Scientist: What are we working with?

Colleague: The target is a bacterial cytidine deaminase, the enzyme that converts cytidine to uridine. The sequence may be only one domain of it.
Target sequence: MLKAHLERAYAPYSGFPVVAMVEAEGESFLGVNVENASFPLSQCAERNAVAAMVLSGKRRIDRVHIYSPKGPIPPCGGCRQVLFEFGSSGTEVVMHGPEGYVVRTLGELLPLGFRL
The binder is a 63-residue miniprotein built largely from helices.
Starting binder: ASIITIISTIVTSLLWLPPTKKTIKILKKINKIIKKILKKTTKKTTKTSLKTTIKTIEKSLKA

The two are predicted to dock like this:
Amino acid sequence: MLKAHLERAYAPYSGFPVVAMVEAEGESFLGVNVENASFPLSQCAERNAVAAMVLSGKRRIDRVHIYSPKGPIPPCGGCRQVLFEFGSSGTEVVMHGPEGYVVRTLGELLPLGFRL
Amino acid sequence: ASIITIISTIVTSLLWLPPTKKTIKILKKINKIIKKILKKTTKKTTKTSLKTTIKTIEKSLKA
């Protein structure tokens, strides 16, 4: 069901499609990665899920699920900060793969995350 | 991991599987169990997480 969304990811350069699901304030929001030939312009699945969450009017991440066929893999450093903006050090991130999952908090993934 | 994260993880793991008669039956059974747990739960954050999981299951079954 959710794995079928991997086919909607645009990952021709890496071959690594990812689906993210953000749980926020009673709803869930999906994102897939959207790569760009200019790699710094690529959009990770987690960031796209957050954009959908914000567009829907939600601001608090309660939990994150990330699936990759090569998983469990952690979010990149940039996406950890994107998640932290709307989460907390205690927010749990579940990294799924074909053979199992790993759970870490945002505080474990991004110690001393940036806040203004 | 918290118990509600474990529940969400089990559901999400099942949702990664193809929609077969067996997986749909299991998801429907789990949804009923989660609804029963929700009725007994008083903590607001736990209720919100269980409601999110129920909604995610039902949205996926409609698709």

Scientist: Where on the target is the site?

Colleague: Mostly on strands. Val19, Met21, His65, Tyr67, Val94 and His96 offer greasy and aromatic surface, with the charged residues Glu23, Glu27, Arg63 and Glu92 among them. The chain's start, Met1 to Lys3, and a loop around Gly26 complete it. Every structure and every outcome we discuss is a model's prediction; none of it has been measured. For the starting binder, the model finds no placement it can trust.

Scientist: The first trial is Thr52Ile, on the binder's third helix. After this substitution, how well does the binder bind?

Colleague: Probably less well than before. Neither version has a reliable predicted placement, so there are no contacts to explain the drop. The starting design remains the current lead.

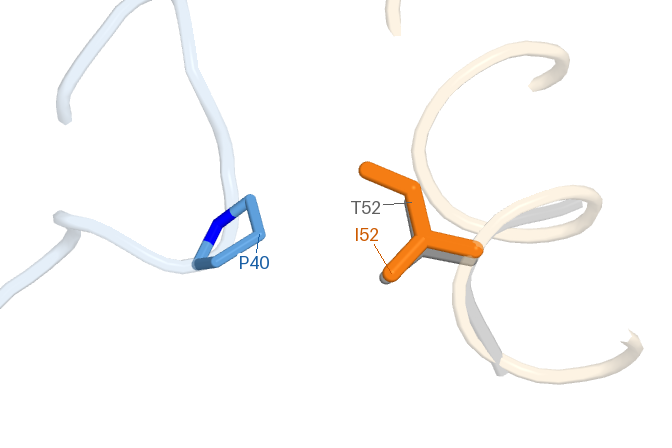
Close-up of Thr52Ile, with the old side chain in gray, the new one in orange and the target's Pro40 in blue. Each close-up shows one of several predicted models, with close polar atoms joined by dashes; the text follows the consensus of the predictions, so the two can differ.

Scientist: Next is Trp16Glu, on the first helix. Does it leave binding intact?

Colleague: No, it is predicted to impair binding. Again there is no trustworthy placement before or after, so the contacts can't say why. An acidic side chain replaces a large aromatic one, but its surroundings are unknown. The starting design stays in the lead.

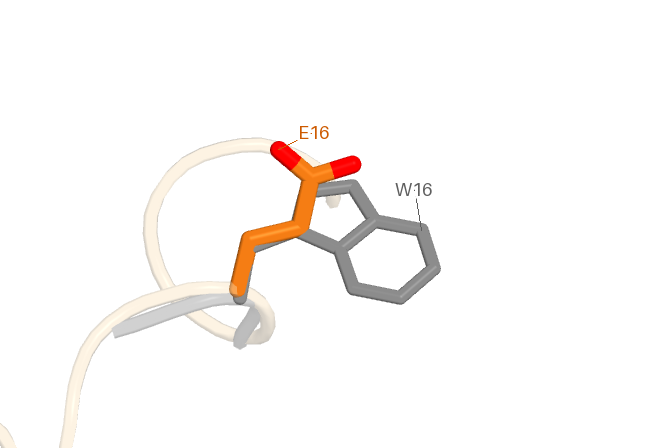
Close-up of Trp16Glu, with no target residue near enough to be drawn.

Scientist: Same position, different residue: Trp16Phe. Up, down or flat?

Colleague: Up, by prediction. The model now finds a placement, with Phe16 against the target's Leu2, Lys3, Val19 and Tyr67. Trp16 had no dependable contacts to compare. My inference is that a smaller aromatic side chain suits this mostly greasy patch. Trp16Phe is carried forward as the current lead.

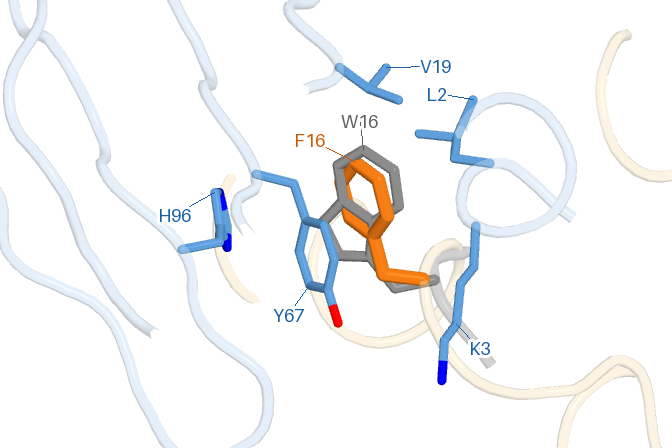
Close-up of Trp16Phe, with the target's Leu2, Lys3, Val19, Tyr67 and His96.

Scientist: Briefly: Thr12Val, also on the first helix, and binding?

Colleague: Improves it, the model expects. Thr12 already touched the target's His65 and His96; Val12 keeps both and adds Met21. Valine is close to threonine in size but lacks the hydroxyl, which probably suits a contact with methionine. Elsewhere, the binder's Ser2 gains hydrogen bonds to the target's Glu92, through both backbone and side chain. Thr12Val joins the current lead.

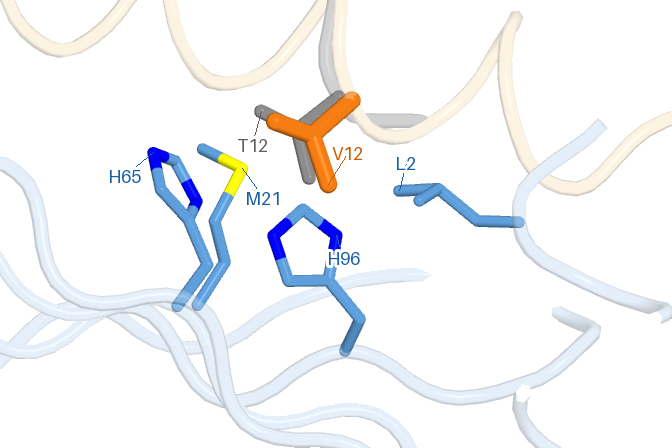
Close-up of Thr12Val, with the target's Leu2, Met21, His65 and His96.

Scientist: After Leu27Gly, on the second helix, how well does the binder bind?

Colleague: Probably much less well than before. Leu27 rests against the target's Met1, and with glycine the reliable placement disappears altogether. Glycine has no side chain to cover Met1, and it also tends to loosen helices; either could contribute. Leu27 stays.

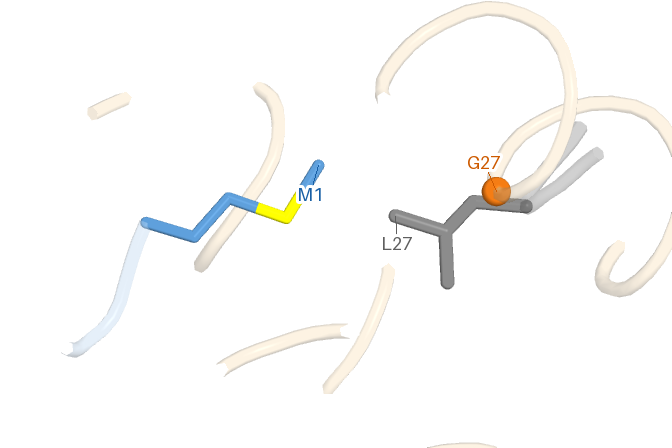
Close-up of Leu27Gly, with the target's Met1.

Scientist: Back to the third helix, with Thr52Tyr. Does it leave binding intact?

Colleague: No, it is predicted to impair binding badly. In the current lead, Thr52 nestles against the target's Glu23, Gly26 and Glu27, and its side chain hydrogen-bonds to the backbone of Gly26. With tyrosine, no dependable placement remains. The likely problem is bulk where a small side chain fits. The lead keeps Thr52.

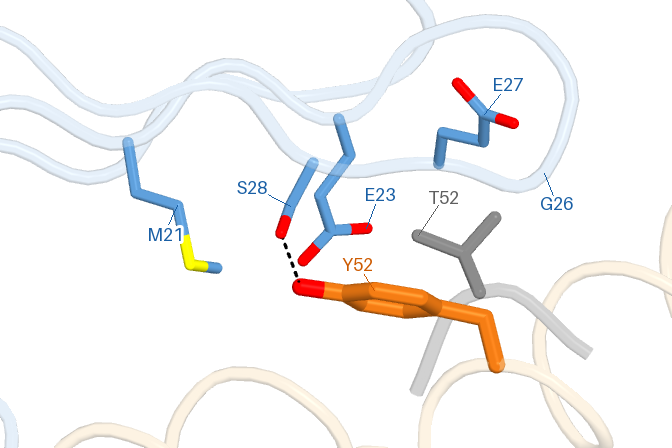
Close-up of Thr52Tyr, with the target's Met21, Glu23, Gly26, Glu27 and Ser28.

Scientist: And Phe16Asn, on the first helix: up, down or flat?

Colleague: Down, and by a large predicted margin. Phe16 covers the target's Leu2, Lys3, Val19 and Tyr67; with asparagine, the model loses its reliable placement. A small polar side chain presumably can't replace that greasy, aromatic contact. Phe16 stays.

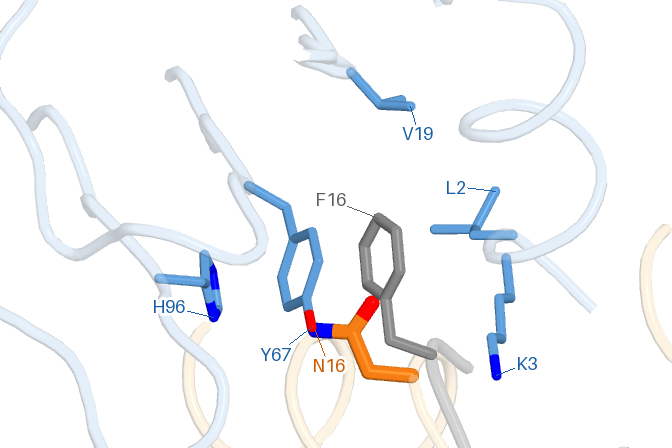
Close-up of Phe16Asn, with the target's Leu2, Lys3, Val19, Tyr67 and His96.

Scientist: Briefly: Thr52Arg and binding?

Colleague: Impairs it severely, according to the model. One might expect a positive charge to suit the target's Glu23 and Glu27, yet the placement is lost, along with Thr52's contacts to those residues and its hydrogen bond to the backbone of Gly26. As with tyrosine, size is the plausible culprit. Thr52 is kept.

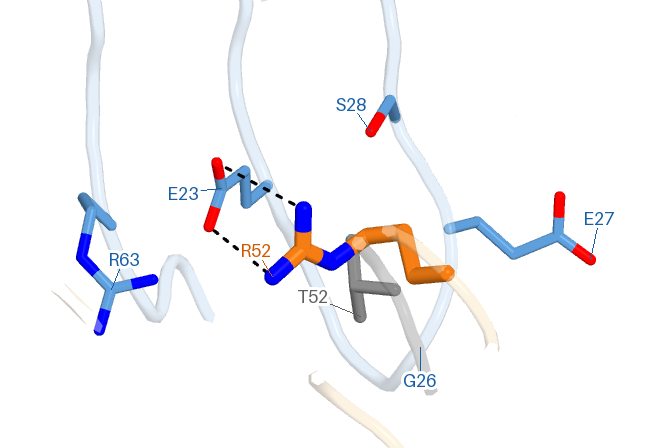
Close-up of Thr52Arg, with the target's Glu23, Gly26, Glu27, Ser28 and Arg63.

Scientist: After Ile4Thr, near the start of the first helix, how well does the binder bind?

Colleague: Probably better than before. Ile4 only grazes the target's Arg63, whereas Thr4 hydrogen-bonds to it. A polar side chain is a more natural partner for a charged arginine than a greasy one. There is a cost: the binder's Val12 no longer touches the target's Met21. Ile4Thr is carried forward.

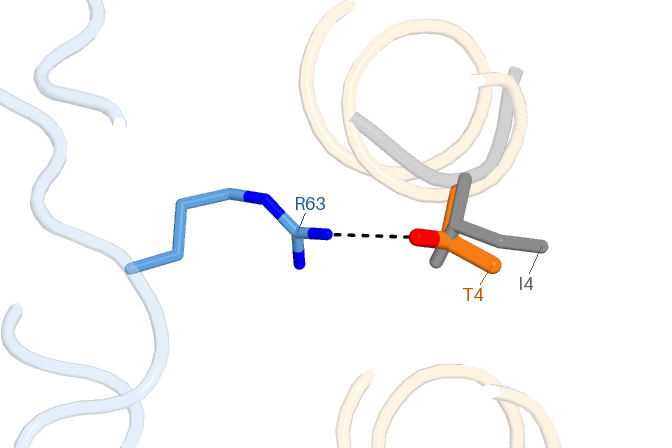
Close-up of Ile4Thr, with the target's Arg63.

Scientist: Right beside it, Thr5Ser. Does that leave binding intact?

Colleague: No, it is predicted to impair binding badly. Thr5 both touches and hydrogen-bonds to the target's Arg63 and Glu92; Ser5 keeps only the hydrogen bond to Glu92. Nearby, Ala1 loses Val103, Thr9 loses His96, and Ser2's side chain loses its hydrogen bond to Glu92, though Val12 regains Met21. The only group removed is a methyl, so that small greasy contact seems to matter. Thr5 stays.

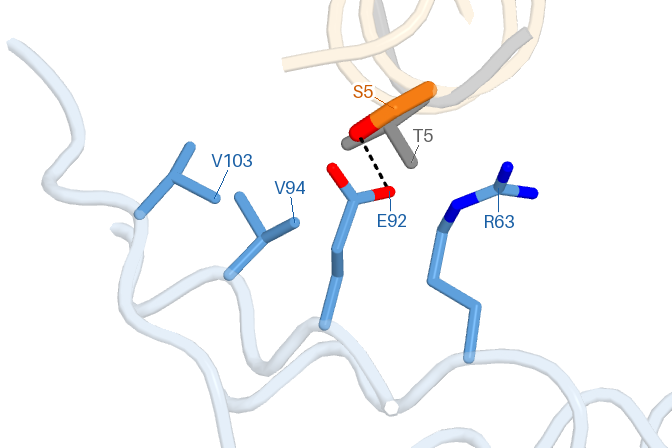
Close-up of Thr5Ser, with the target's Arg63, Glu92, Val94 and Val103.

Scientist: Thr56Leu, on the third helix: up, down or flat?

Colleague: Flat, by prediction. Both side chains sit against the target's Met21, but leucine can't make threonine's hydrogen bond to Ser28. Meanwhile the binder's Lys55 gains a hydrogen bond to the backbone of Gly26, and Thr48 loses its contact with Glu25. These changes may roughly cancel. The current lead is unchanged, with Thr56.

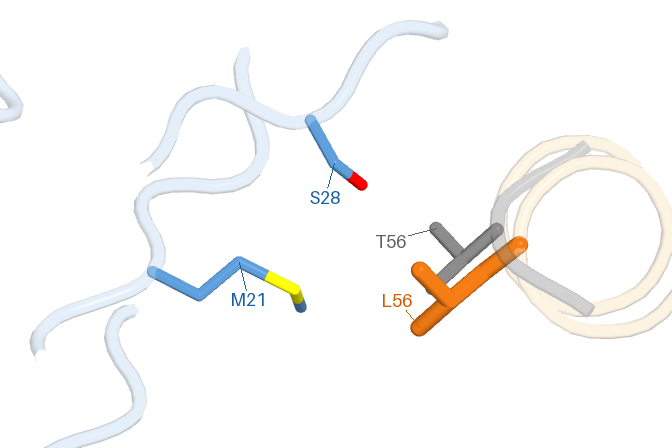
Close-up of Thr56Leu, with the target's Met21 and Ser28.

Scientist: Briefly: Pro19Phe, in the loop after the first helix, and binding?

Colleague: Impairs it, the model suggests. Phe19 still touches the target's Met1, as Pro19 does, but the binder's Leu15 and Leu27 both lose their contact with that residue. The larger ring may be crowding them out. Pro19 stays.

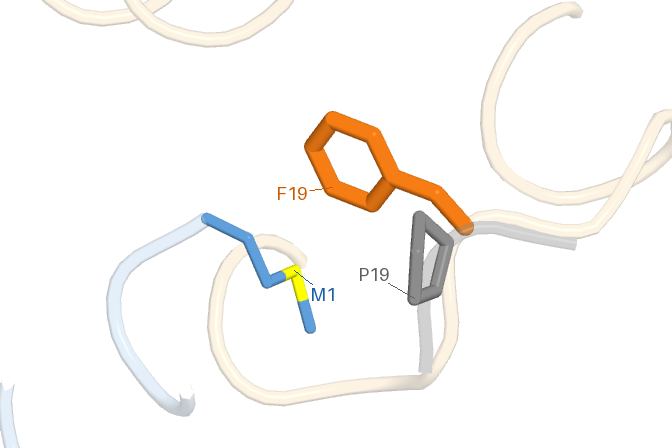
Close-up of Pro19Phe, with the target's Met1.

Scientist: Now a pair on the third helix, Lys51Arg+Lys55Asn. After both, how well does the binder bind?

Colleague: Probably better than before. Lys51 has no lasting contact, and Arg51 merely skims the target's Gly26. Lys55 gives up a salt bridge with Glu27, while Asn55 hydrogen-bonds to the backbone of Gly26. The binder's Lys59 also gains a hydrogen bond to the backbone of Ser28. The new hydrogen bonds may outweigh the lost salt bridge, but the substitutions came together, so neither earns the credit alone. Both are carried forward.

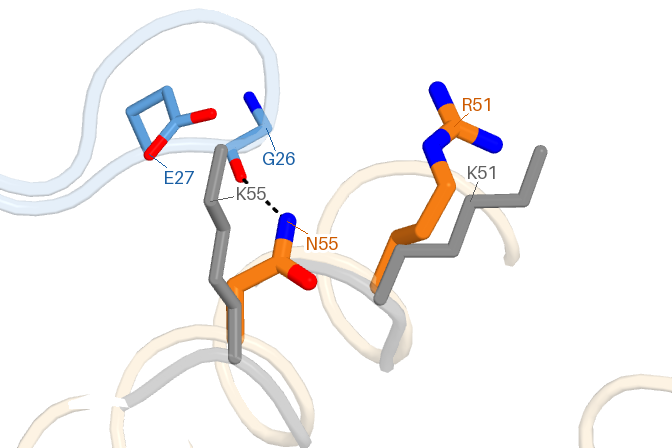
Close-up of Lys51Arg+Lys55Asn, with the target's Gly26 and Glu27.

Scientist: Leu17Ala, at the end of the first helix, where the loop begins. Does it leave binding intact?

Colleague: Yes, essentially untouched, by prediction. Leucine and alanine alike make only marginal contact with the target's Met1, so trimming the side chain costs little there. The lead keeps Leu17.

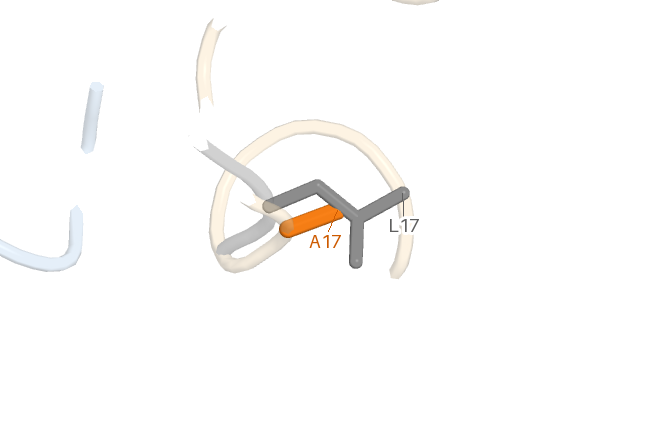
Close-up of Leu17Ala, with no target residue near enough to be drawn.

Scientist: Ser60Pro, late in the third helix: up, down or flat?

Colleague: Down, by prediction. Ser60 itself hardly meets the target's Met1, and Pro60 doesn't meet the target steadily at all. The neighbouring Lys59 loses its hydrogen bond to the backbone of Ser28, although Leu61 picks up the target's Leu2 and Leu30. Proline fits poorly within a helix, which may disturb its neighbours. Ser60 stays.

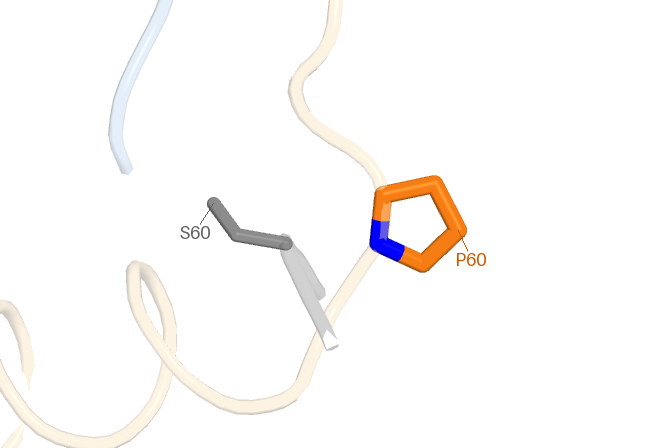
Close-up of Ser60Pro, with no target residue near enough to be drawn.

Scientist: Briefly: Ala1Val+Val12Tyr, at the binder's start and on its first helix, and binding?

Colleague: Impairs it, the model says, and the contacts don't readily explain why. Val1 touches the target's Val103, just as Ala1 does. Tyr12 keeps His65 and His96, adds Leu2, Met21 and Tyr67, and hydrogen-bonds to the backbone of Val19. The one listed loss is the hydrogen bond from Ser2's backbone to Glu92. Nothing separates the two substitutions, and neither is kept.

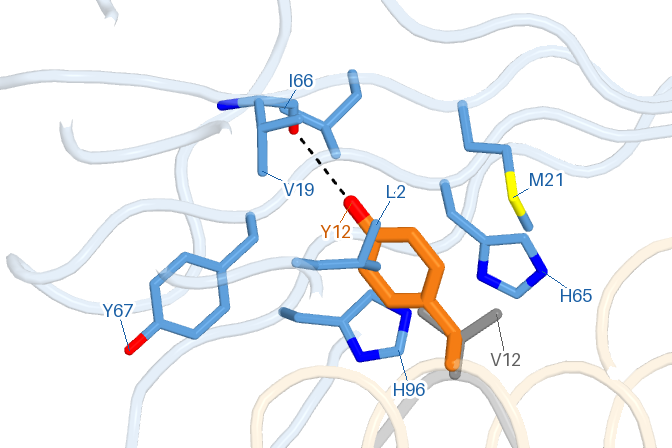
Close-up of Val12Tyr from the paired trial, with the target's Leu2, Val19, Met21, His65, Ile66, Tyr67 and His96.

Scientist: After Ser49Ile, on the third helix, how well does the binder bind?

Colleague: Probably far less well than before. Ser49 hydrogen-bonds to the target's Arg63; Ile49 can't, and leans on Asp62 instead. At the other end of the site, Ala1 loses Val103, Thr9 loses His96, and Ser2's backbone loses Glu92. Putting a greasy side chain among charged residues looks like a poor exchange. Ser49 stays.

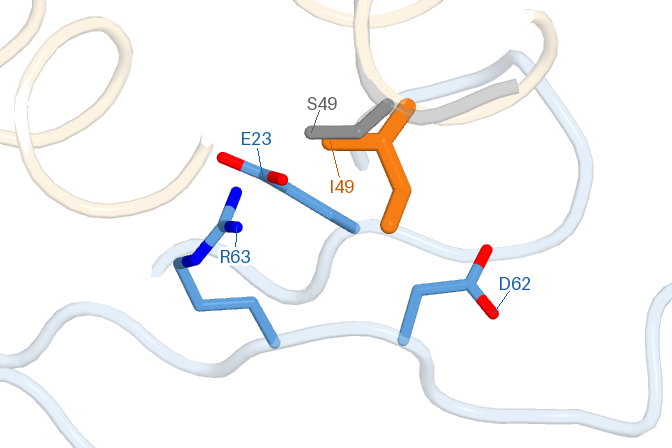
Close-up of Ser49Ile, with the target's Glu23, Asp62 and Arg63.

Scientist: So which design is the overall best?

Colleague: The lead set by Lys51Arg+Lys55Asn, which also carries Trp16Phe, Thr12Val and Ile4Thr. It is predicted to bind far better than the starting design, with a placement the model trusts.
Final binder: ASITTIISTIVVSLLFLPPTKKTIKILKKINKIIKKILKKTTKKTTKTSLRTTINTIEKSLKA

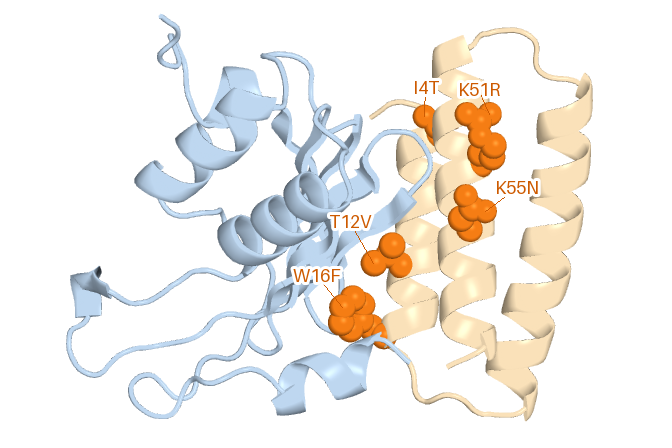
The whole final complex, with the target in pale blue, the binder in pale orange and the side chains that differ from the start as orange spheres.

Scientist: What does this target want from a binder?

Colleague: On the first helix, the predictions favor phenylalanine at position 16, against Leu2, Lys3, Val19 and Tyr67; tryptophan, glutamate and asparagine all fare worse. Position 12 favors valine over threonine beside the two histidines, while tyrosine there remains unresolved because it was tried only alongside Ala1Val. Near Arg63 and Glu92, small hydroxyl side chains do well: threonine at 4 and 5, serine at 49. At position 5, threonine's extra methyl matters too.

Scientist: And around the Gly26 loop and Met1?

Colleague: Keep threonine at 52: isoleucine, tyrosine and arginine are all predicted to be worse. Asparagine at 55 looks favorable, but only as part of its pair. Position 56 tolerates threonine or leucine. For Met1, keep Leu27 and Pro19; position 17 can shrink to alanine at little predicted cost. What to avoid is bulk at 52, a greasy side chain at 49, glycine at 27 and proline at 60. And don't simply count contacts: the tyrosine pair gained several and was still predicted to bind less well.